# Nanobody variants against a phage protein

Target, a phage protein (possibly one domain of it): MKVSDLDSIYKFLTRIKDERMEYDLAYKWLRNYQMLTDPIGAYEEQLNRLNDECKSGEKLDNGGYKLKEDKIEYYQEQLKKLYDTEINIDFIKVNRDNLKTLQLSMNDVDVLERFFIIKENEESEEE

Starting nanobody, numbered sequentially like the target: QVQLQESGGGLVQAGGSLRLSCAASGNTRGLFSMGWYRQAPGKEREFVAAINAFDKTKYADSVKGRFTISRDNAKNTVYLQMNSLKPEDTAVYYCASKNDFYWGQGTQVTVSS

Predicted starting complex, target first:
């Protein structure tokens, strides 16, 4: 998975955070949510360094900062490299039967199938 | 490119309450930590509250116990619930990304005695 995947995963986990479910399933989602702490922290640290390198002293009307004119292309290139960085998070997988009690959007299903569903060829000690 | 839009400001009597909203739009990918700042006339902008990706919060001492920051990720919106308002809370309130890169236009809060 890539750093660019973190946003959709985070939005999914925070959307279901208060859903009522059996303890064992809720615990798996809680652990998966907690596993985002370090990857999100590292991303925010890298982004802050890139922003500090490329921001000018010139403030926008709303108090934000403009990029230095000669850093715009560099910023875009470095931001793409940051998003394309490979990361490995060993999420606790669930089976599709565990999802029957959730109301899911098409975007939720995409996230689940990409990152959280037990594949047919994968071992699961809980199953 | 991210756009931040504050709303919910207004005039309120001392002891009253207001809830500010900050809606994020555009390319909101990777906006995990957000905050509120305020600026009174003739003063420097000061920190009010922040919330990280995991709902950990931080408050300025002057507002602790009275203000509550929260978020609704489904709406890409951050809130500031302001209770027990005092005249010294009068300011323009700004929503911002925690790295100070994106800021809203601000919303005026005026607390009359």
């Amino acid at each position: 998975m890539k750093v660019s995947d973190l946003d959709s995963i985070y939005k999914f986990l925070t959307r279901i955070k208060d859903e009522r479910m059996e303890y064992d399933l809720a615990y798996k989602w809680l652990r998966n949510y907690q596993m985002l702490t370090d990857p999100i922290g590292a991303y925010e640290e890298q982004l802050n360094r890139l922003n500090d390198e490329c921001k000018s002293g010139e403030k926008l009307d709303n108090g934000g900062y403009k990029l230095k004119e000669d850093k715009i292309e560099y910023y875009q290139e470095q931001l793409k490299k940051l998003y394309d960085t490979e990361i490995n998070i060993d999420f606790i997988k669930v089976n599709r039967d565990n999802l029957k009690t959730l109301q899911l959007s098409m975007n939720d299903v995409d996230v689940l199938e990409r990152f959280f569903i037990i594949k047919e060829n994968e071992e699961s000690e809980e199953e | 490119q991210v756009q931040l839009q504050e709303s919910g400001g207004g005039l309120v009597q001392a002891g009253g309450s207001l809830r500010l909203s900050c809606a994020a739009s555009g390319n909101t990918r990777g906006l995990f930590s957000m905050g509120w700042y305020r600026q009174a006339p003739g003063k420097e902008r000061e920190f009010v509250a922040a919330i990280n990706a995991f709902d950990k919060t931080k408050y300025a001492d002057s507002v602790k116990g009275r203000f509550t920051i929260s978020r609704d990720n489904a709406k890409n919106t951050v809130y500031l619930q302001m209770n027990s308002l005092k005249p010294e809370d009068t300011a323009v309130y700004y929503c911002a990304s925690k790295n100070d890169f994106y800021w809203g236009q601000g919303t005026q809060v005026t607390v009359s005695s």

Nothing here was tested at the bench: the structures and the effects on binding are all a model's predictions.

## F54Y

F54 sits in CDR2 of the binder, where its ring packed against Y33, L36, T37 and I40 on the target's helices. The replacement, tyrosine, kept the ring and added a hydroxyl. It was expected to hurt binding badly, and the starting design stayed the incumbent. The model could not place the variant with confidence, so there are no new contacts to read. One plausible reason is that a polar hydroxyl fits poorly in a mostly nonpolar contact.

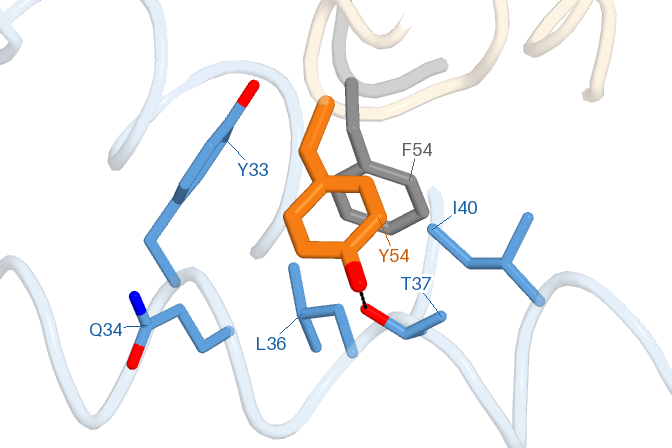
F54Y, with the old side chain gray, the new one orange, and the target's Y33, Q34, L36, T37 and I40 blue. Throughout, dashed lines are the polar contacts of just the one model drawn; the text follows the consensus of the predictions, so the two can differ.

## F32E

F32, in the binder's CDR1, had a broad contact with the target: L6, D7, Y10, I40, Y43 and E44. Glutamate replaced its aromatic ring with a negative charge. The model predicted a large loss, and the variant was dropped. No reliable pose came with it. The likely problem is charge, since the new acid would have taken the place of a ring that lay beside two target acids, D7 and E44, as well as nonpolar residues.

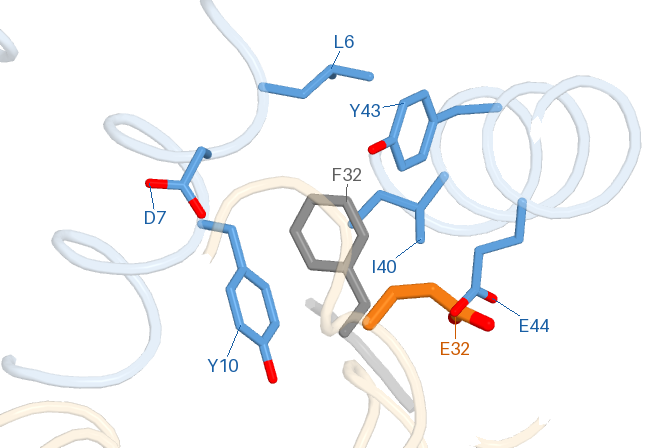
F32E laid onto the earlier design's pose, with the target's L6, D7, Y10, I40, Y43 and E44.

## D55M

D55, next to F54 in the binder's CDR2, formed a salt bridge with the target's K17. Methionine is of useful size but carries no charge. Binding was predicted to be far weaker, so D55 stayed. The variant's pose was too uncertain to interpret, but methionine cannot form a salt bridge with a lysine, and that probably counted against it.

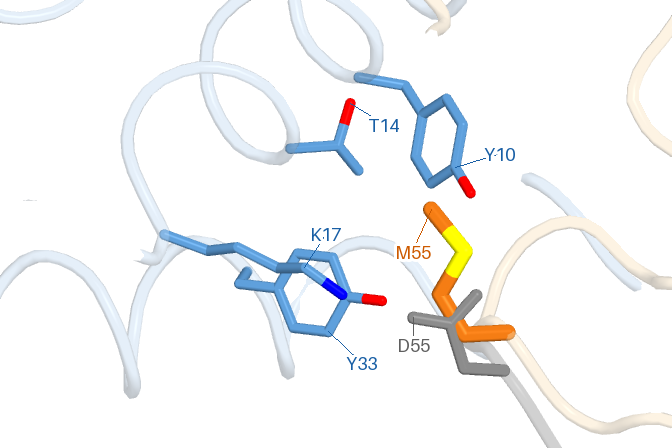
D55M, with the target's Y10, T14, K17 and Y33.

## G30F

G30, in the binder's CDR1, had no side chain to offer and met the target only through a backbone hydrogen bond to D7. Phenylalanine put a large aromatic ring at that position. This was a predicted gain, and the variant became the incumbent. F30 kept the backbone bond to D7 and packed against the target's S4, D7, Y43 and Y83, while the neighboring R29 gained a side-chain hydrogen bond to the backbone of S4. The new aromatic surface beside two target tyrosines is the likely source of the improvement.

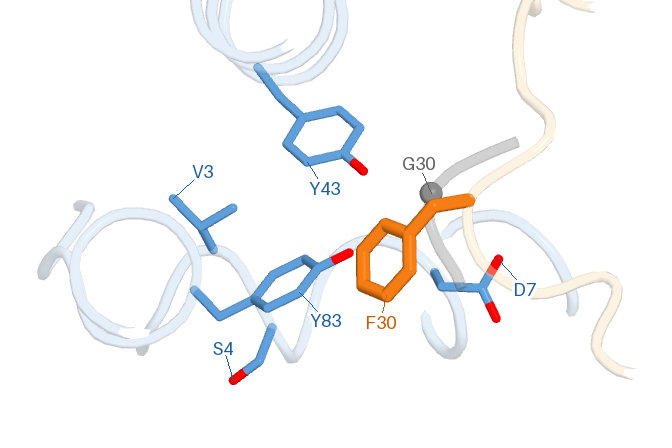
G30F, with the target's V3, S4, D7, Y43 and Y83.

## F32L

With F30 in place, F32 still packed on the target's L6, D7, Y10, I40, Y43 and E44. Leucine is also nonpolar, but smaller and not aromatic. The replacement was expected to hurt, though less severely than glutamate had at this position, and the incumbent stood. L32 kept Y10, Y43 and E44 but lost the other three. Elsewhere, S33 lost its backbone hydrogen bond to E44 and A53 its packing on I40, while the binder's R45 came close to the target's K59, a like charge. Leucine's smaller contact surface probably explains at least part of the loss.

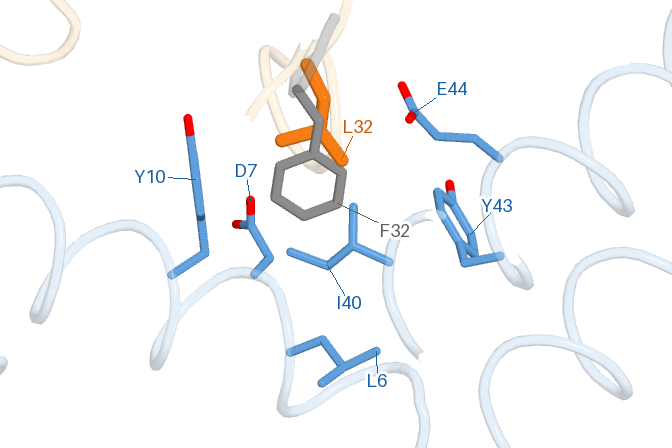
F32L, with the target's L6, D7, Y10, I40, Y43 and E44.

## F30I + A53V + K98S + D100L

This variant changed three loops of the binder at once. F30 in CDR1 packed on the target's S4, D7, Y43 and Y83 and made a backbone bond to D7. A53 in CDR2 packed on Y10 and I40, with a backbone bond to Y10. In CDR3, K98 had only a slight contact with N48, and D100 only slight ones with G64 and Y65. Together the replacements brought a large predicted loss, and none was kept. The model gave no dependable pose, and this variant alone cannot show which change did the damage.

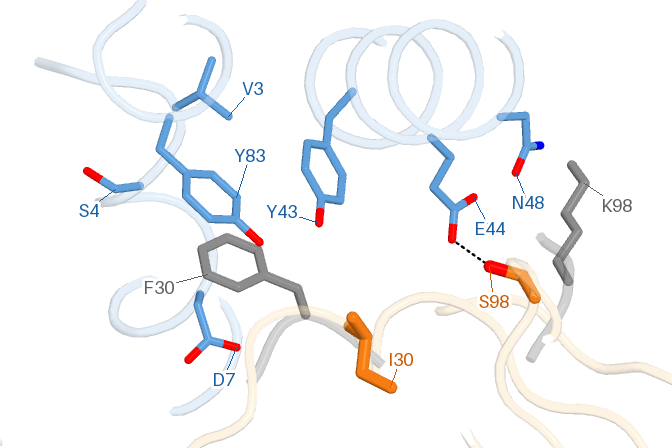
F30I and K98S from the combined variant, with the target's V3, S4, D7, Y43, E44, N48 and Y83.

## F30S

Here F30 alone was replaced, by serine, which is small and polar. The ring it removed had packed on the target's S4, D7, Y43 and Y83. The variant was predicted to bind less well, and F30 stayed. S30 kept the backbone hydrogen bond to D7, added one from its side chain to the same residue, and packed on Y10, but it no longer reached Y43 or Y83. The extra hydrogen bond apparently did not make up for the lost aromatic contact.

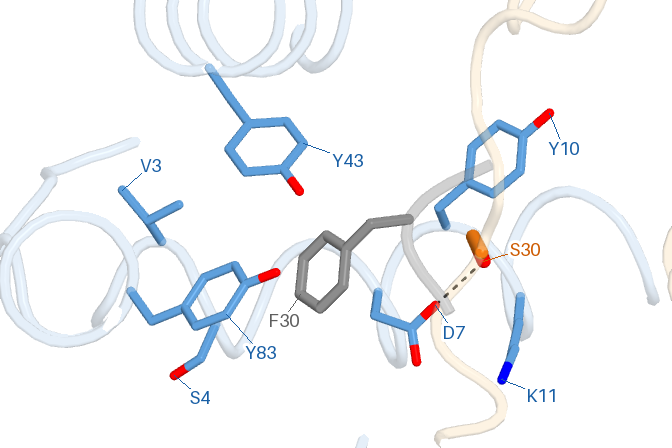
F30S, with the target's V3, S4, D7, Y10, K11, Y43 and Y83.

## R29P

R29, in the binder's CDR1, formed a salt bridge with the target's D7, packed on it, and made a side-chain hydrogen bond to the backbone of S4. Proline gave up all of that polar chemistry. Even so, the model expected the replacement to help, and it was carried forward. P29 packed on the target's L47 and L79. The backbone of F30 now bonded to Y43 and Y83 instead of D7, and N73 gained a hydrogen bond to T14, although F32 lost its contact with L6. A compact nonpolar residue suits the two leucines, which may be why losing the salt bridge was tolerated.

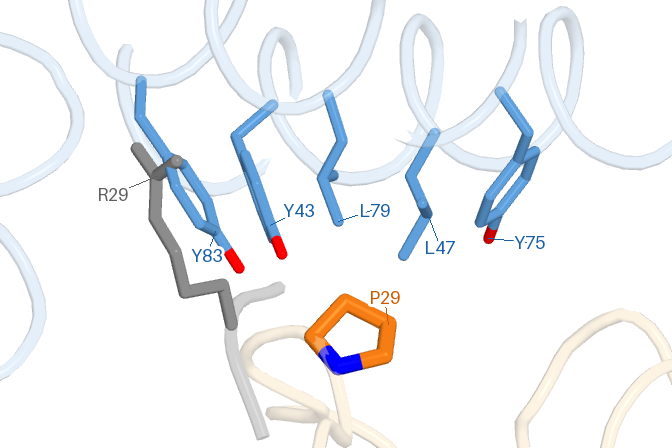
R29P, with the old binder laid onto the new pose and the target's Y43, L47, Y75, L79 and Y83.

## P29L

P29 packed on the target's L47 and L79, and leucine offered another nonpolar side chain for the same position. A large loss was predicted, and proline stayed. L29 did not take over the leucine contacts; it packed on D7 instead. F30 gained packing on V3 and a backbone bond to D7 but lost its backbone bonds to Y43 and Y83, and N76 lost a hydrogen bond to K11. Being nonpolar was evidently not enough here. Proline's rigidity may help hold the loop in its favored shape.

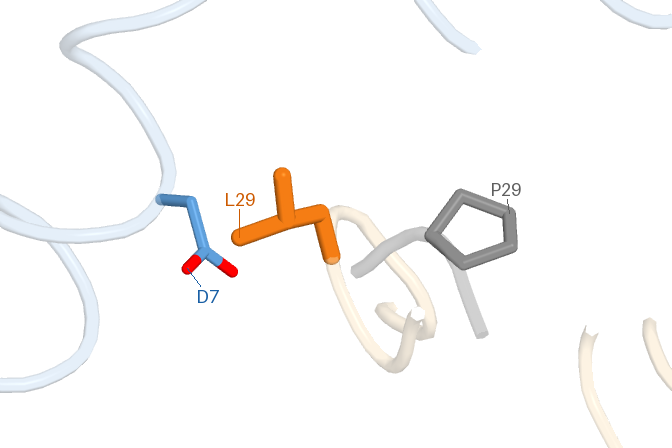
P29L, with the old binder laid onto the new pose and the target's D7.

## F30Y

F30 packed on the target's S4, D7, Y43 and Y83 and made backbone bonds to Y43 and Y83. Tyrosine kept the ring and added a hydroxyl. The predicted effect was close to nil, so F30 remained in the incumbent. Y30 still packed on D7, Y43 and Y83 and kept the backbone bond to Y43, but not the one to Y83 or the packing on S4. The retained aromatic ring probably explains why so little changed.

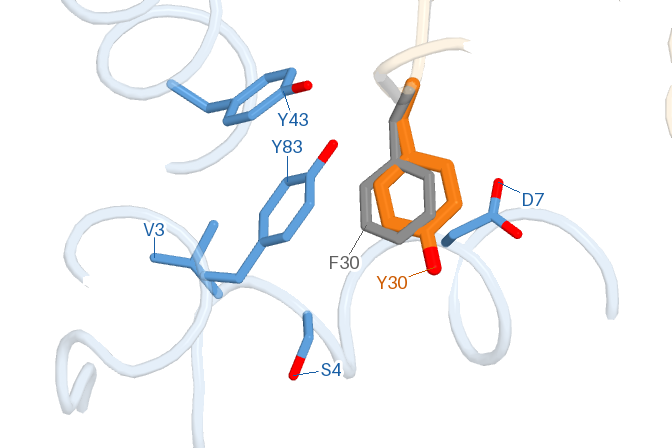
F30Y, with the target's V3, S4, D7, Y43 and Y83.

## L31I + F32Y + K98G + Y102I

Two of these replacements fell in the binder's CDR1 and two in CDR3. L31 had a slight contact with the target's L47, and F32 packed on Y10, I40, Y43 and E44. K98 had a slight contact with E44, and Y102 made a side-chain hydrogen bond to Y75. The combination was a predicted gain, and all four changes entered the incumbent. Y32 gained a hydrogen bond to D7 and still packed on Y10, I40 and Y43, while I31, G98 and I102 had no steady contact with the target. T28 gained packing on Y83, F30 lost S4, and A53 lost I40. The new bond at Y32 is an appealing explanation, but no variant tested the four changes separately.

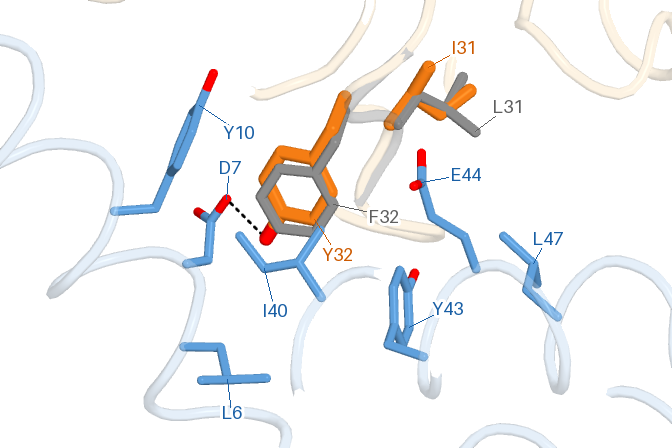
F32Y and L31I from the combined variant, with the target's L6, D7, Y10, I40, Y43, E44 and L47.

## A53V

A53, in the binder's CDR2, packed on the target's Y10 and made a backbone hydrogen bond to it. Valine is likewise nonpolar but bulkier. The replacement was expected to hurt badly, and alanine stayed. The model offered no trustworthy pose, so the contacts cannot explain the result. The added bulk may simply not have fitted where the small alanine did.

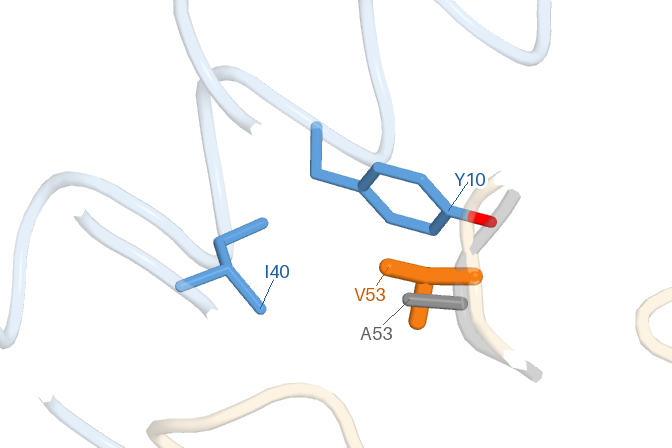
A53V, with the target's Y10 and I40.

## F54Y on the updated loops

The same replacement was tried again now that CDR1 and CDR3 had changed. F54 still packed on the target's Y33, L36, T37 and I40. Once more the model predicted a large loss, and F54 stayed. This time there was a pose to read: Y54 made a side-chain hydrogen bond to the backbone of T37 but packed only on T37, losing Y33, L36 and I40. F30 regained S4 and Y32 gained E44, while Y94 lost N62. One new hydrogen bond seems a poor trade for most of a nonpolar contact.

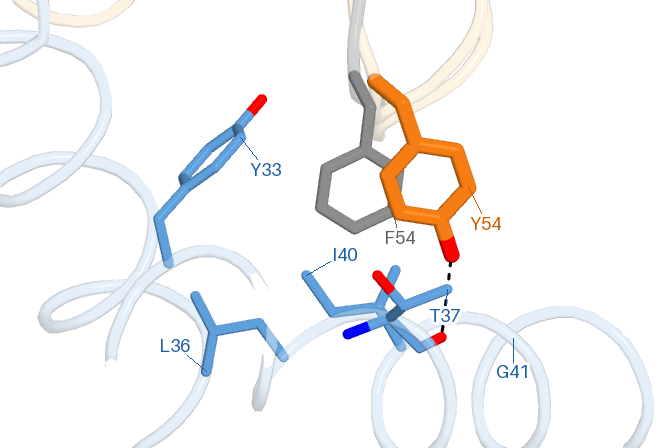
F54Y on the later design, with the target's Y33, L36, T37, I40 and G41.

## T28V + F54L + D100E + F101Y

T28 in the binder's CDR1 packed on the target's Y83, and F54 in CDR2 on Y33, L36, T37 and I40. In CDR3, D100 had slight contacts with G63 and Y65, while F101 packed on N51, K55, Y65 and L67. All four replacements were modest in chemistry. Together they were predicted to weaken binding greatly, and the incumbent was unchanged. Without a confident pose, the loss cannot be assigned to any one of them.

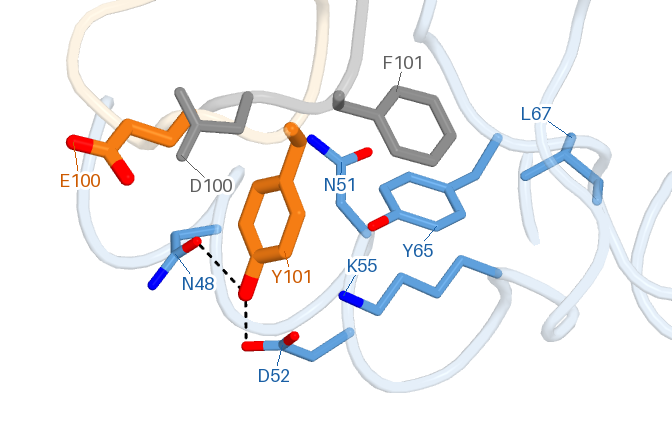
F101Y and D100E from the combined variant, with the target's N48, N51, D52, K55, Y65 and L67.

## P29E

P29 now packed on the target's L47 alone. Glutamate brought a longer side chain with a negative charge. The prediction was a large loss, and proline was retained. E29 packed against D7, placing two like charges close together. F30 gained S4 and a backbone bond to D7 but lost its backbone bonds to Y43 and Y83, T28 lost Y83, and Y32 gained E44. Repulsion between the two acids is the likeliest reason.

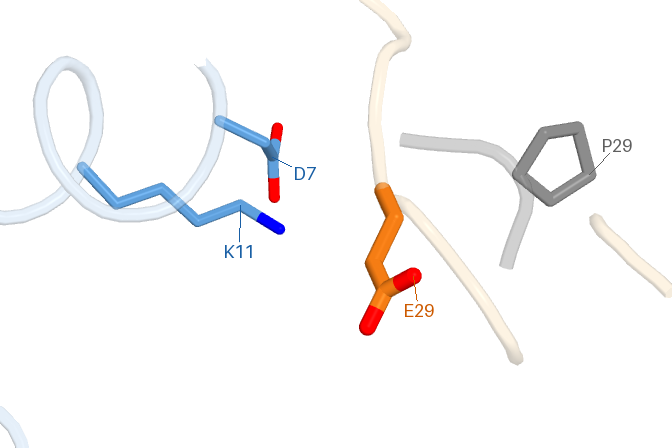
P29E, with the old binder laid onto the new pose and the target's D7 and K11.

## D55T

D55 still held its salt bridge with the target's K17. Threonine is polar but uncharged. It was a predicted loss, though a smaller one than methionine had brought on the starting design, and D55 stayed. T55 had only a slight contact with K17, while Y32 gained packing on E44. Losing the charge pair is the probable cause.

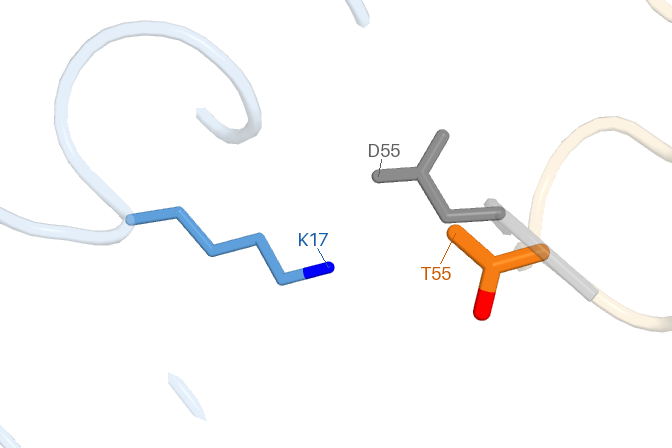
D55T, with the target's K17.

## The best design and what this target wants

The best design by prediction was the L31I + F32Y + K98G + Y102I variant, which also carried G30F and R29P. Its binding was predicted to be far better than the starting design's: QVQLQESGGGLVQAGGSLRLSCAASGNTPFIYSMGWYRQAPGKEREFVAAINAFDKTKYADSVKGRFTISRDNAKNTVYLQMNSLKPEDTAVYYCASGNDFIWGQGTQVTVSS

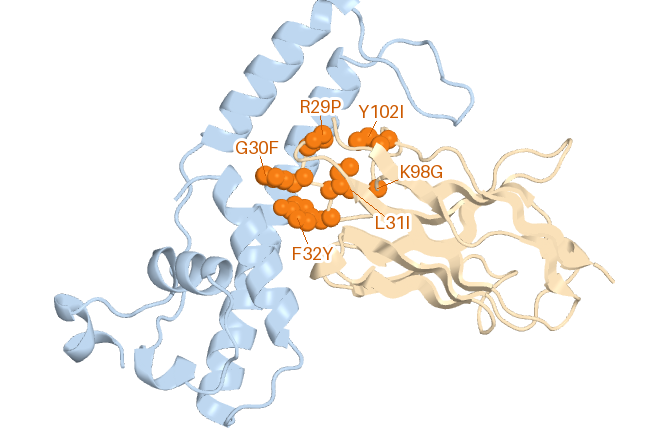
The whole final complex, with the target pale blue, the binder pale orange, and the side chains that differ from the start as orange spheres.

The predictions favor an aromatic residue at binder position 30, beside the target's Y43 and Y83. Phenylalanine and tyrosine scarcely differed there, while serine was worse. Position 32 also favors a large aromatic side chain, near Y10, I40 and Y43. Leucine lost ground and glutamate lost much more, while tyrosine appeared only in a favorable combination, so its own share is unknown.

Position 29 favors proline over arginine, leucine or glutamate; another nonpolar residue was no substitute, and an acid near D7 is best avoided. In CDR2, position 53 favors a small residue, since valine was costly by itself. Position 54 favors phenylalanine against Y33, L36, T37 and I40. Tyrosine fared badly there twice, while leucine was tried only among other changes. Position 55 favors an acid to pair with K17, as neither methionine nor threonine could replace it.

CDR3 is less settled. F101 packs on N51, K55, Y65 and L67, but it was changed only alongside other residues, as were positions 98, 100 and 102, so advice there remains tentative.